Client: The target is protein-glutamate methylesterase/protein-glutamine glutaminase from Proteinivoraceae.

Its sequence is: MVKVIIIDDSVFMRRVIRDILTKNGIEVIAEGENGFVGLKYILELNPDVVLLDIEMPVLTGLDTLALIMKKKPTPVIMFSTLTKEGANVTMEALKLGAVDFLHKPNNSLEIHNIEEVLVEKINTAAKANIKKAQGSGRKKTLNSNTQNKLTLLGEVNKICVIGCSTGGPKALTNIFENLQELKEPILVVQHMPAFFTKTLAKRLDDITPYLVKEGEDNEEIKKGVVYLAPGDYHMIVEEQRGKFFLRLNKQPAIHGCRPAVDPLFKSVAPIFKDRVLGCILTGMGKDGTEGCEAIKGYGGKVYVESEETCTIYGMPKQVVERNLADKIVPINLFADEIRDFLK

The starting minibinder is: MKEEKDKKEIFEELIDVFFDLLDLSTEDFKRATEYFLKIYKTIVENLEELKEKYKGKTLAEIFEEVFKEYMSFYEDELPIIIKKSREFFKRRRK

Predicted complex (target, then binder):
């Protein structure tokens, strides 16, 4: 039985969450009204997962997270608001080692809607591979004047497409920190809601010498640019008169997700054929497996993140079990593999 | 900012005191939390004045002085918390 501690200053919110978790066979072993009380319980009771509110007075959710990761690294899911401010704090929390986040409900309908997602995220987070922060010994220099980045000229020849979910922002950061030159386009689906994908794209852009942006409907795909699917849209590729365009749509969620990996991967497979690299990184579920089948069927290559480096070995595991993976790659070597393919 | 760096250092002093008090009962720990967060807020809101008042002292020394002064008003109300806090500061001064 998964054991959870809730840290939130709202009595109402703690009660709502406790009732959901208890109903679904998850044990709430303690509740902290603030980060100090919560941390005391974490140290004493050793929970499997911590649910942590972002907005608490004085000792904030981000402060509390930093203490947890310093003193007793534990899987943490952040409760965030669906705002630009909430998205920014959530991205910082993921950088500090939170494994996932969930938006706070504002009314009774939203409470019902989050029940399944909350239970799924807790069960996923309980399996997360949490490592103490260790310095790599290397200071990253940001090549960040994003206003001056230019696209490369020439016809797109190859394409890399990446799918990820839980733990994806950390994995993507690792890849792009180590991919300092990009000759072809990369298209990314990270399971994230609206506003969060824009913030993620900005943060990835800050650490790269090339442009990383959210994809726009009907945008021509350019060499040397990374395009992130916007939250609440599916993103696919279409060819028109020898050029390649992004198309956004609001078709129903796939595997509970919009954006989803499968539509993107299926779209590029017949267009680029053996010039496609499909990458599946950390995440729970099976999204991307059908897309990888399509890529392989048209002669493309499929690489997956290794079990050792995944936050959640779910999406890569599904691909491996179907014998679709051409390589299994630890995250620290993934940039090299992408670079080699896109040469 | 310089001000944000100073606030973070004061915050670390507060955290160190809290960690030393983890063996309190839950009730006493909750009370300690209420008072200690007020001390932190008071120091941060008056930091420049306190730096002038305690010119030549480190932020850790300023924290200790303000902490002791504030808690002295509650000696009869919070004897266990005050006793443990005094022991903490004594250990740090060696």
């Amino acid at each position: 039985m998964v054991k959870v501690i809730i840290i939130d200053d709202s009595v109402f919110m703690r009660r709502v969450i406790r009732d959901i978790l208890t109903k679904n066979g998850i044990e709430v072993i303690a509740e902290g009204e603030n980060g100090f009380v919560g941390l005391k319980y974490i140290l004493e009771l050793n929970p499997d997962v911590v649910l942590l509110d972002i907005e608490m007075p004085v000792l904030t959710g981000l402060d509390t997270l930093a203490l947890i990761m310093k003193k007793k690294p534990t899987p943490v899911i952040m409760f965030s608001t669906l705002t630009k401010e909430g998205a920014n704090v959530t991205m910082e929390a993921l950088k500090l080692g939170a494994v996932d986040f969930l938006h706070k409900p504002n009314n009774s309908l939203e409470i019902h809607n989050i029940e399944e997602v909350l239970v799924e995220k807790i069960n996923t987070a309980a399996k997360a591979n949490i490592k103490k922060a260790q310095g790599s010994g290397r200071k990253k220099t940001l090549n960040s004047n994003t206003q001056n980045k230019l696209t490369l000229l020439g016809e797109v020849n190859k394409i890399c497409v990446i799918g990820c979910s839980t733990g994806g922002p950390k994995a993507l950061t690792n890849i792009f920190e180590n991919l300092q030159e990009l000759k072809e386009p990369i298209l990314v689906v990270q399971h994230m809601p609206a506003f969060f994908t824009k913030t993620l794209a900005k943060r990835l852009d800050d650490i790269t010498p090339y442009l990383v942006k959210e994809g726009e409907d009907n945008e021509e795909i350019k060499k040397g640019v990374v395009y992130l699917a916007p939250g609440d849209y599916h993103m696919i590729v279409e060819e028109q008169r020898g050029k390649f365009f992004l198309r956004l749509n609001k078709q129903p969620a796939i595997h509970g997700c919009r954006p989803a990996v499968d539509p993107l991967f299926k779209s590029v497979a017949p267009i680029f054929k053996d010039r496609v690299l499909g990458c599946i990184l950390t995440g729970m579920g099976k999204d991307g497996t059908e897309g990888c089948e399509a890529i392989k069927g048209y002669g493309g290559k499929v690489y997956v993140e290794s079990e050792e480096t995944c936050t959640i070995y779910g999406m890569p595991k599904q691909v491996v079990e179907r014998n679709l993976a051409d390589k299994i790659v630890p995250i620290n070597l993934f940039a090299d593999e992408i670079r080699d393919f896109l040469k | 900012m310089k001000e944000e760096k100073d606030k973070k250092e004061i915050f670390e002093e507060l955290i160190d005191v809290f960690f030393d008090l983890l063996d309190l009962s839950t009730e006493d720990f909750k009370r300690a939390t209420e008072y200690f967060l007020k001390i932190y807020k008071t120091i941060v809101e008056n930091l420049e004045e306190l730096k002038e008042k305690y010119k030549g002292k480190t932020l850790a020394e300023i924290f200790e002085e303000v902490f002791k002064e504030y808690m002295s008003f509650y000696e009869d109300e919070l004897p266990i918390i005050i006793k443990k806090s005094r022991e903490f500061f004594k250990r740090r001064r060696k």

Consultant: Every structure and outcome here is a computational prediction, not a laboratory measurement.

Client: Is the binder predicted to bind the target better with Leu37Phe?

Consultant: Yes, predicted better. The starting design has no reliable placement on the target, whereas Phe37, on the binder's second helix, settles against target Asn34, Phe36 and Val58. A broad aromatic ring probably covers this largely nonpolar patch more fully than leucine can. This variant becomes the working design.

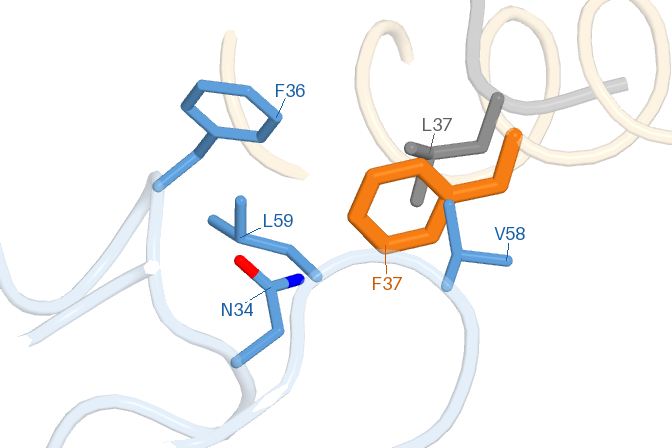
Binder Leu37Phe, with the old side chain gray, the new one orange, and target Asn34, Phe36, Val58 and Leu59 blue. The close-ups each come from a single predicted structure, whose polar contacts are dashed; the text follows the consensus of the predictions, so the two can differ.

Client: Is the Phe19Ala/Phe37Ser variant predicted to be the better binder?

Consultant: No, predicted far worse. In the working design, Phe19 on the first helix touches target Leu39, Leu67 and Lys71, while Phe37 covers its own patch. With both rings gone, no dependable binding arrangement emerges. Lost nonpolar surface is the likely cause, but this trial cannot divide the blame.

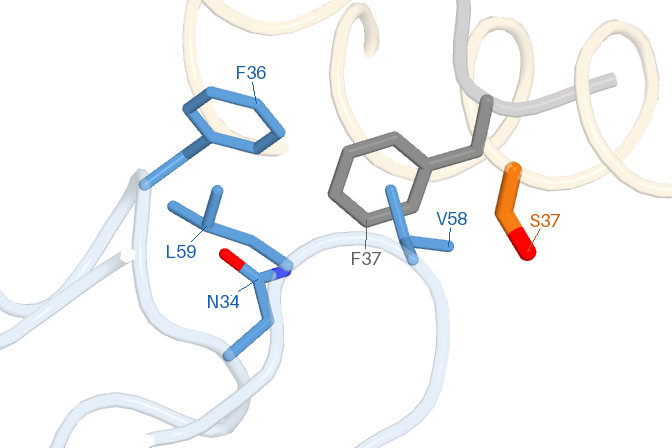
Binder Phe37Ser beside target Asn34, Phe36, Val58 and Leu59.

Client: What verdict would you give Phe37Val?

Consultant: Unfavourable; predicted binding goes down. The binder's placement becomes uncertain. Valine is hydrophobic, but probably too short to span target Asn34, Phe36 and Val58 as the ring does. Phe37 stays.

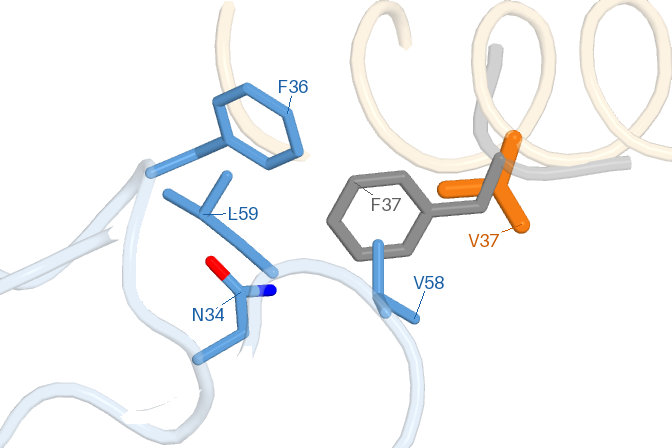
Binder Phe37Val with target Asn34, Phe36, Val58 and Leu59.

Client: Does Phe18Met improve predicted binding?

Consultant: Yes, by a large margin. Position 18, on the binder's first helix, rests against target Phe36 both before and after, so the contacts alone don't explain the gain. Flexible, nonpolar methionine may fit around the target's ring more comfortably than a rigid phenylalanine. Met18 joins Phe37 in the working design.

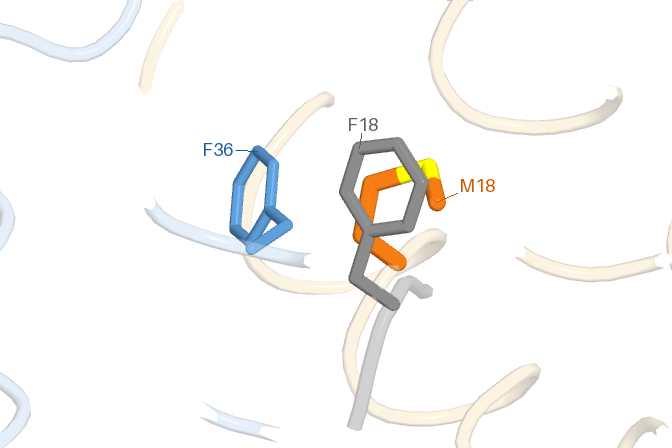
Binder Phe18Met next to target Phe36.

Client: Is Phe29Gln/Lys41Tyr expected to make a better binder?

Consultant: No, predicted much worse. Both positions lie on the binder's second helix, where Phe29 meets target Phe36, Val37 and Lys40, and Lys41 lies against target Val58. The variant cannot be placed with confidence, and from this trial alone either substitution could be responsible.

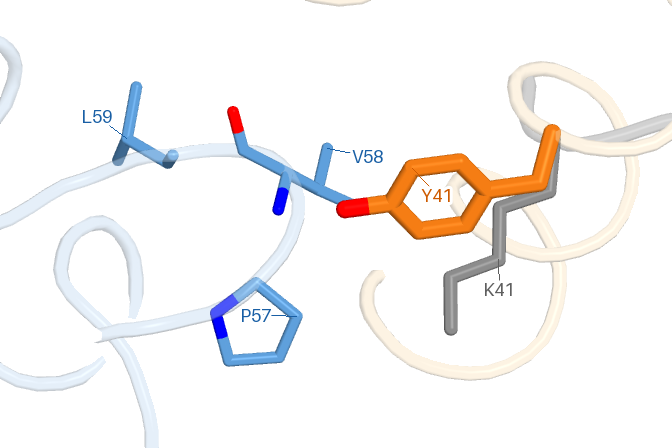
Binder Lys41Tyr, overlaid on the working design's pose, with target Pro57, Val58 and Leu59.

Client: And your verdict on Phe29Gln by itself?

Consultant: Strongly unfavourable; modelled binding falls sharply. Even with binder Lys41 intact, this substitution is enough to leave the complex ill-defined. A polar amide is presumably a poor replacement for a ring nestled among target Phe36, Val37 and Lys40.

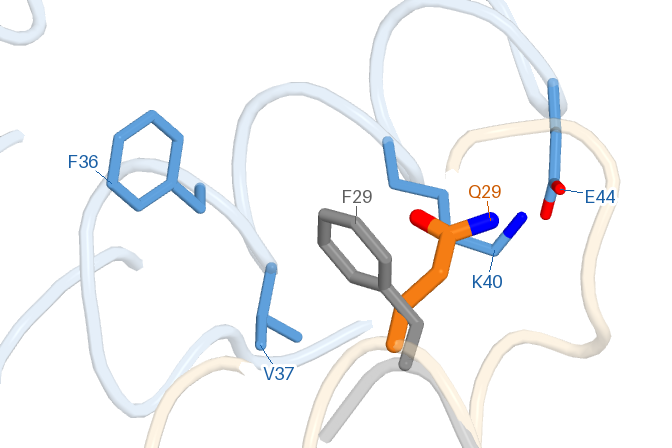
Binder Phe29Gln, overlaid on the working design's pose, with target Phe36, Val37, Lys40 and Glu44.

Client: Should the binder do better with Met18Gln?

Consultant: No, it is predicted to bind far worse. Met18 leans on target Phe36, while the glutamine variant finds no settled position. The two side chains have similar length and flexibility, which suggests that methionine's nonpolar character matters here.

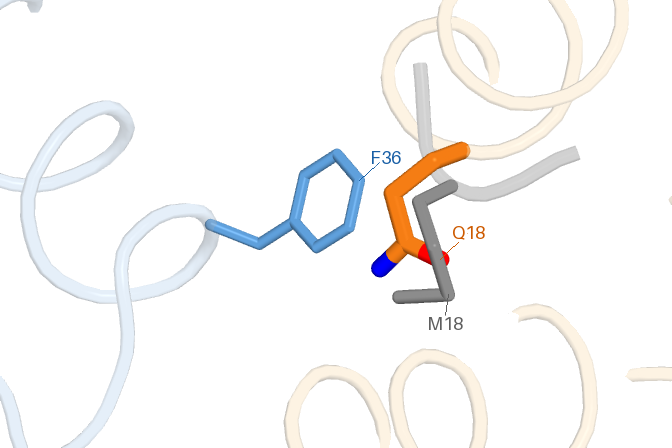
Binder Met18Gln beside target Phe36.

Client: Is the Phe37Ile variant predicted to be the better binder?

Consultant: No, predicted worse. Isoleucine keeps the contact with target Val58 but gives up Asn34 and Phe36, and the binder shifts. Its Leu22 now reaches target Leu43, but its Phe29 loses target Val37, and its Thr33 loses a hydrogen bond to target Asn34. The ring seems to help seat the whole second helix.

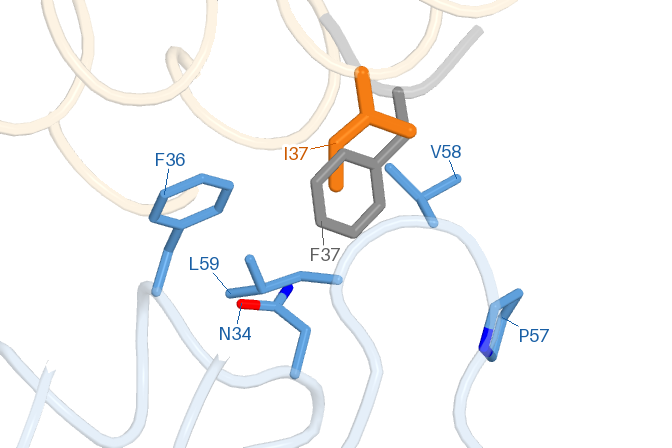
Binder Phe37Ile among target Asn34, Phe36, Pro57, Val58 and Leu59.

Client: How would you judge Phe29Leu?

Consultant: Unfavourable; computed binding drops steeply. Without the ring against target Phe36, Val37 and Lys40, the binder has no convincing placement. Since leucine and glutamine both fare badly, hydrophobicity alone appears insufficient, and phenylalanine's size and flat shape probably count too.

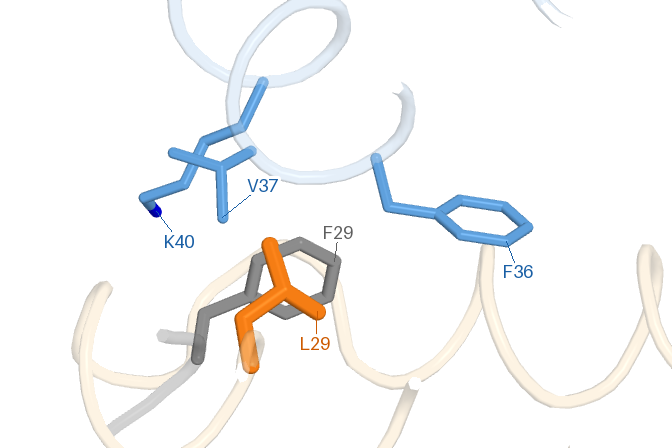
Binder Phe29Leu with target Phe36, Val37 and Lys40.

Client: Does the modelled binding improve with Phe37Tyr?

Consultant: No, it is far worse. Tyrosine still touches target Val58 but no longer Asn34 or Phe36, and binder Tyr40 and Lys41 both lose hold of that same valine. The only addition is a hydroxyl, so the site may lack room for it or a partner for its hydrogen bonds.

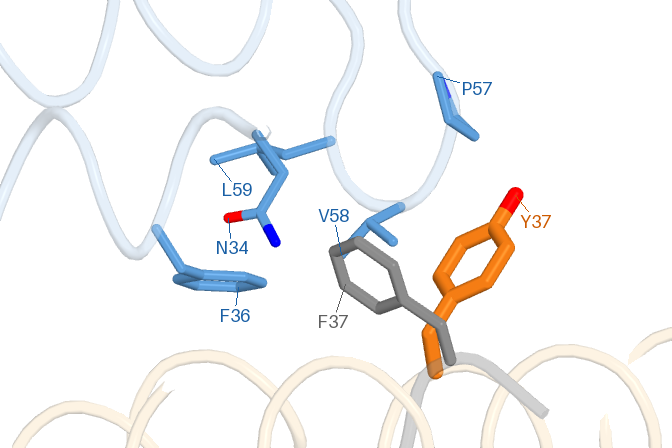
Binder Phe37Tyr beside target Asn34, Phe36, Pro57, Val58 and Leu59.

Client: Is Thr26Trp predicted to give a better binder?

Consultant: No, predicted much worse. Thr26, near the start of the binder's second helix, sits against target Tyr41. With tryptophan, the way the proteins meet becomes uncertain. Its bulky double ring plausibly crowds a spot that accommodates a small side chain.

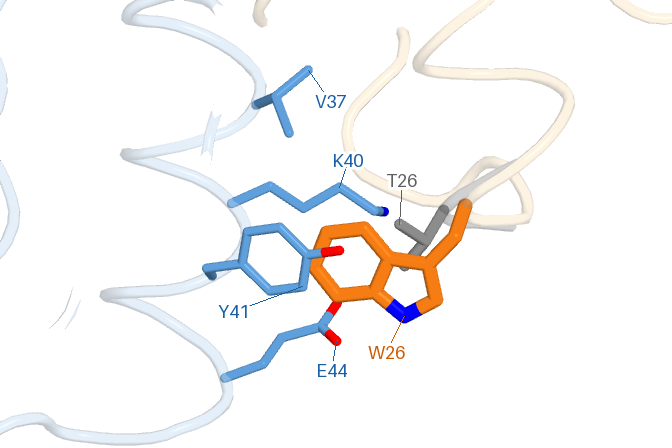
Binder Thr26Trp with target Val37, Lys40, Tyr41 and Glu44.

Client: What is the verdict on Phe11Met/Lys30Tyr?

Consultant: Unfavourable; predicted binding goes down a long way. On the binder's first helix, position 11 keeps target Leu59 and trades Asp63 for Val58. On the second, Tyr30 retains lysine's contacts with target Glu33 and Val37 and adds a hydrogen bond to Glu33. Binder Ile15 also gains target Leu67. These contacts don't account for the drop, and neither substitution can be singled out.

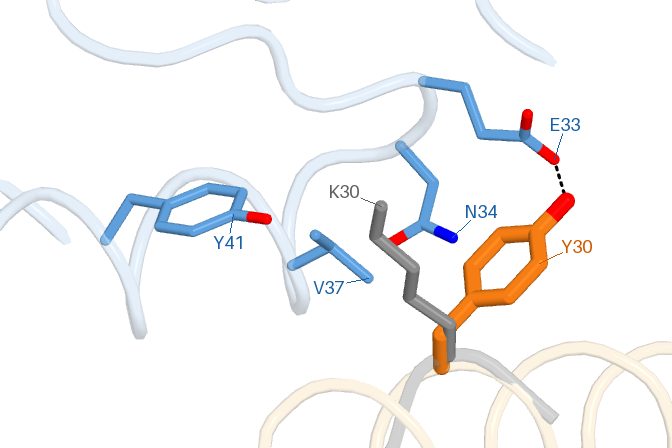
Binder Lys30Tyr near target Glu33, Asn34, Val37 and Tyr41.

Client: Would you expect better binding with Lys30Glu?

Consultant: No, the prediction is worse. Binder Glu30 stays against target Val37 and forms a hydrogen bond to Tyr41, but loses lysine's contact with target Glu33. Swapping a positive charge for a negative one near that acidic residue may cost more than the new bond returns. Lys30 stays.

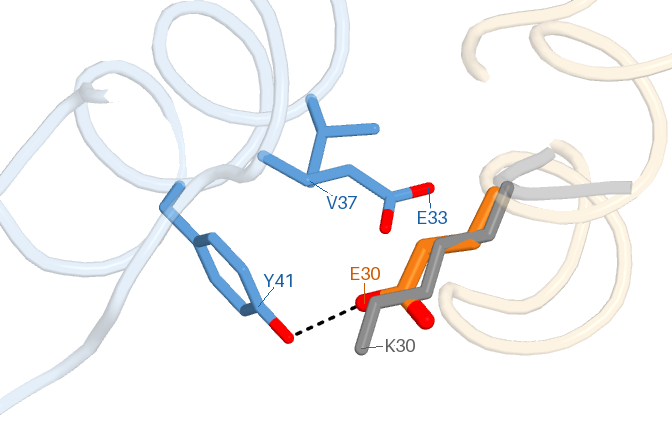
Binder Lys30Glu with target Glu33, Val37 and Tyr41.

Client: Is the Phe37Asn variant predicted to be the better binder?

Consultant: No, predicted far worse. With asparagine replacing the ring that spans target Asn34, Phe36 and Val58, no trustworthy arrangement remains. A short polar side chain probably offers neither the reach nor the nonpolar surface this patch calls for.

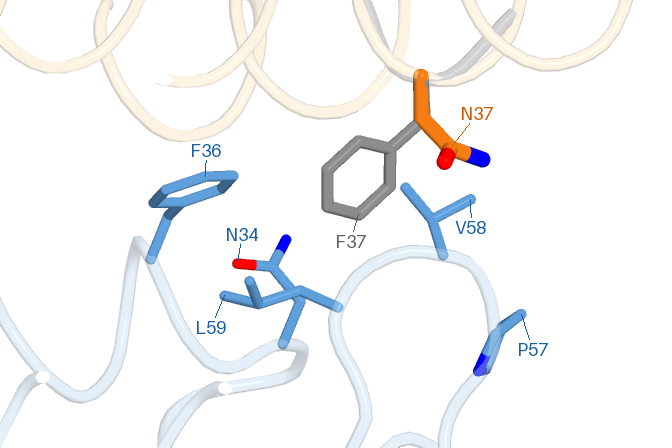
Binder Phe37Asn, overlaid on the working design's pose, with target Asn34, Phe36, Pro57, Val58 and Leu59.

Client: What verdict would you give Phe19Leu?

Consultant: Favourable; predicted binding goes up. Binder Phe19 touches target Leu39, Leu67 and Lys71, while leucine keeps only Lys71, so the contacts offer no clear reason. Perhaps a smaller hydrophobic residue lets the first helix sit more easily. The working design now carries Leu19 alongside Met18 and Phe37.

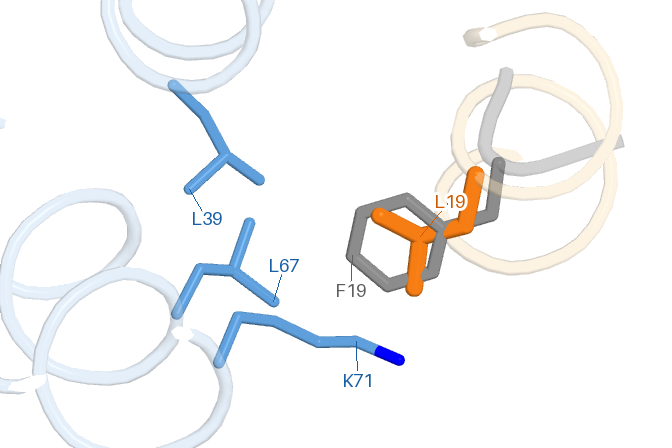
Binder Phe19Leu with target Leu39, Leu67 and Lys71.

Client: Does Ile10Val/Phe11Lys improve the computed binding?

Consultant: Yes, it is predicted better. Binder Phe11 lies against target Leu59 and Asp63, whereas lysine forms a salt bridge with Asp63 and a hydrogen bond to the backbone of target Val58. Binder Ile15 also picks up target Phe36, Leu59 and Leu67, and binder Glu34 no longer sits close to the like-charged target Glu33. Position 10 has no lasting contact with the target either way. The new charge pairing is a plausible cause, but neither substitution is tried alone. Both enter the working design.

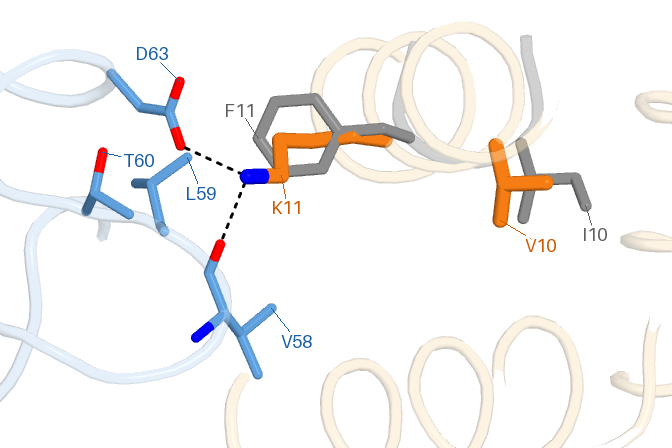
Binder Ile10Val/Phe11Lys with target Val58, Leu59, Thr60 and Asp63.

Client: Is Leu22Ser/Tyr40Met predicted to give a better binder?

Consultant: No, predicted much worse. At the end of the binder's first helix, Ser22 keeps the backbone hydrogen bond to target Lys40 but loses leucine's packing against it. On the second helix, Met40 touches target Val58, as tyrosine does. Binder Ile15 also loses target Leu67. Reduced nonpolar contact may explain the drop, though each substitution's share is unknown.

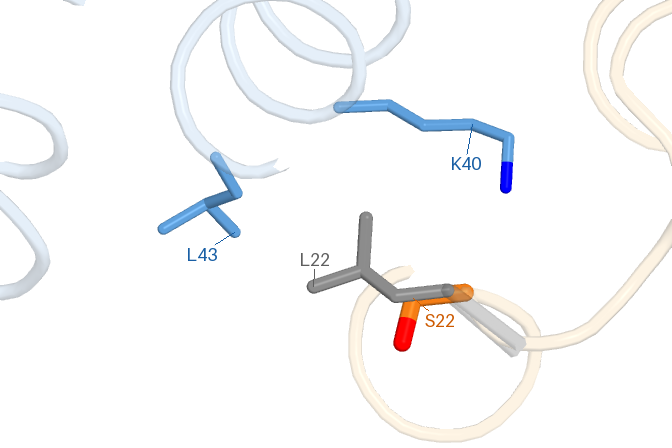
Binder Leu22Ser beside target Lys40 and Leu43.

Client: Which design ranks best overall?

Consultant: The one carrying Ile10Val/Phe11Lys/Phe18Met/Phe19Leu/Leu37Phe. It is predicted to bind far better than the start, with a confidently modelled interface.

Its sequence is: MKEEKDKKEVKEELIDVMLDLLDLSTEDFKRATEYFFKIYKTIVENLEELKEKYKGKTLAEIFEEVFKEYMSFYEDELPIIIKKSREFFKRRRK

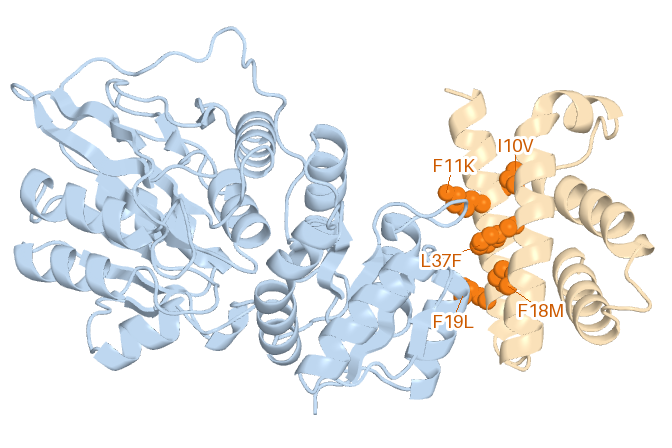
The whole final complex, with the target pale blue, the binder pale orange, and the side chains that differ from the start as orange spheres.

Client: So what does this target want from a binder?

Consultant: The predictions favour well-fitted nonpolar side chains from two helices gathered around target Phe36. On the binder, that means phenylalanine at 29 and 37 and flexible methionine at 18, with Leu14 and Ile15 alongside. Binder Phe37, Tyr40 and Lys41 also cover target Val58, and leucine is preferred to phenylalanine at 19.

Around that core, they favour complementary polar groups: binder Lys30 near target Glu33 and, as tried together with Val10, binder Lys11 at target Asp63. The best design also keeps hydrogen bonds from its Thr33 to target Asn34, and from the backbone of its Leu22 and Leu24 to target Lys40.

They disfavour smaller side chains at binder 29 or 37, tyrosine at 37, glutamine at 18, bulky tryptophan at 26 and a negative charge at 30. Phe11Met/Lys30Tyr and Leu22Ser/Tyr40Met are disfavoured as pairs. Shape and chemical match appear to matter more than how many target residues a side chain touches.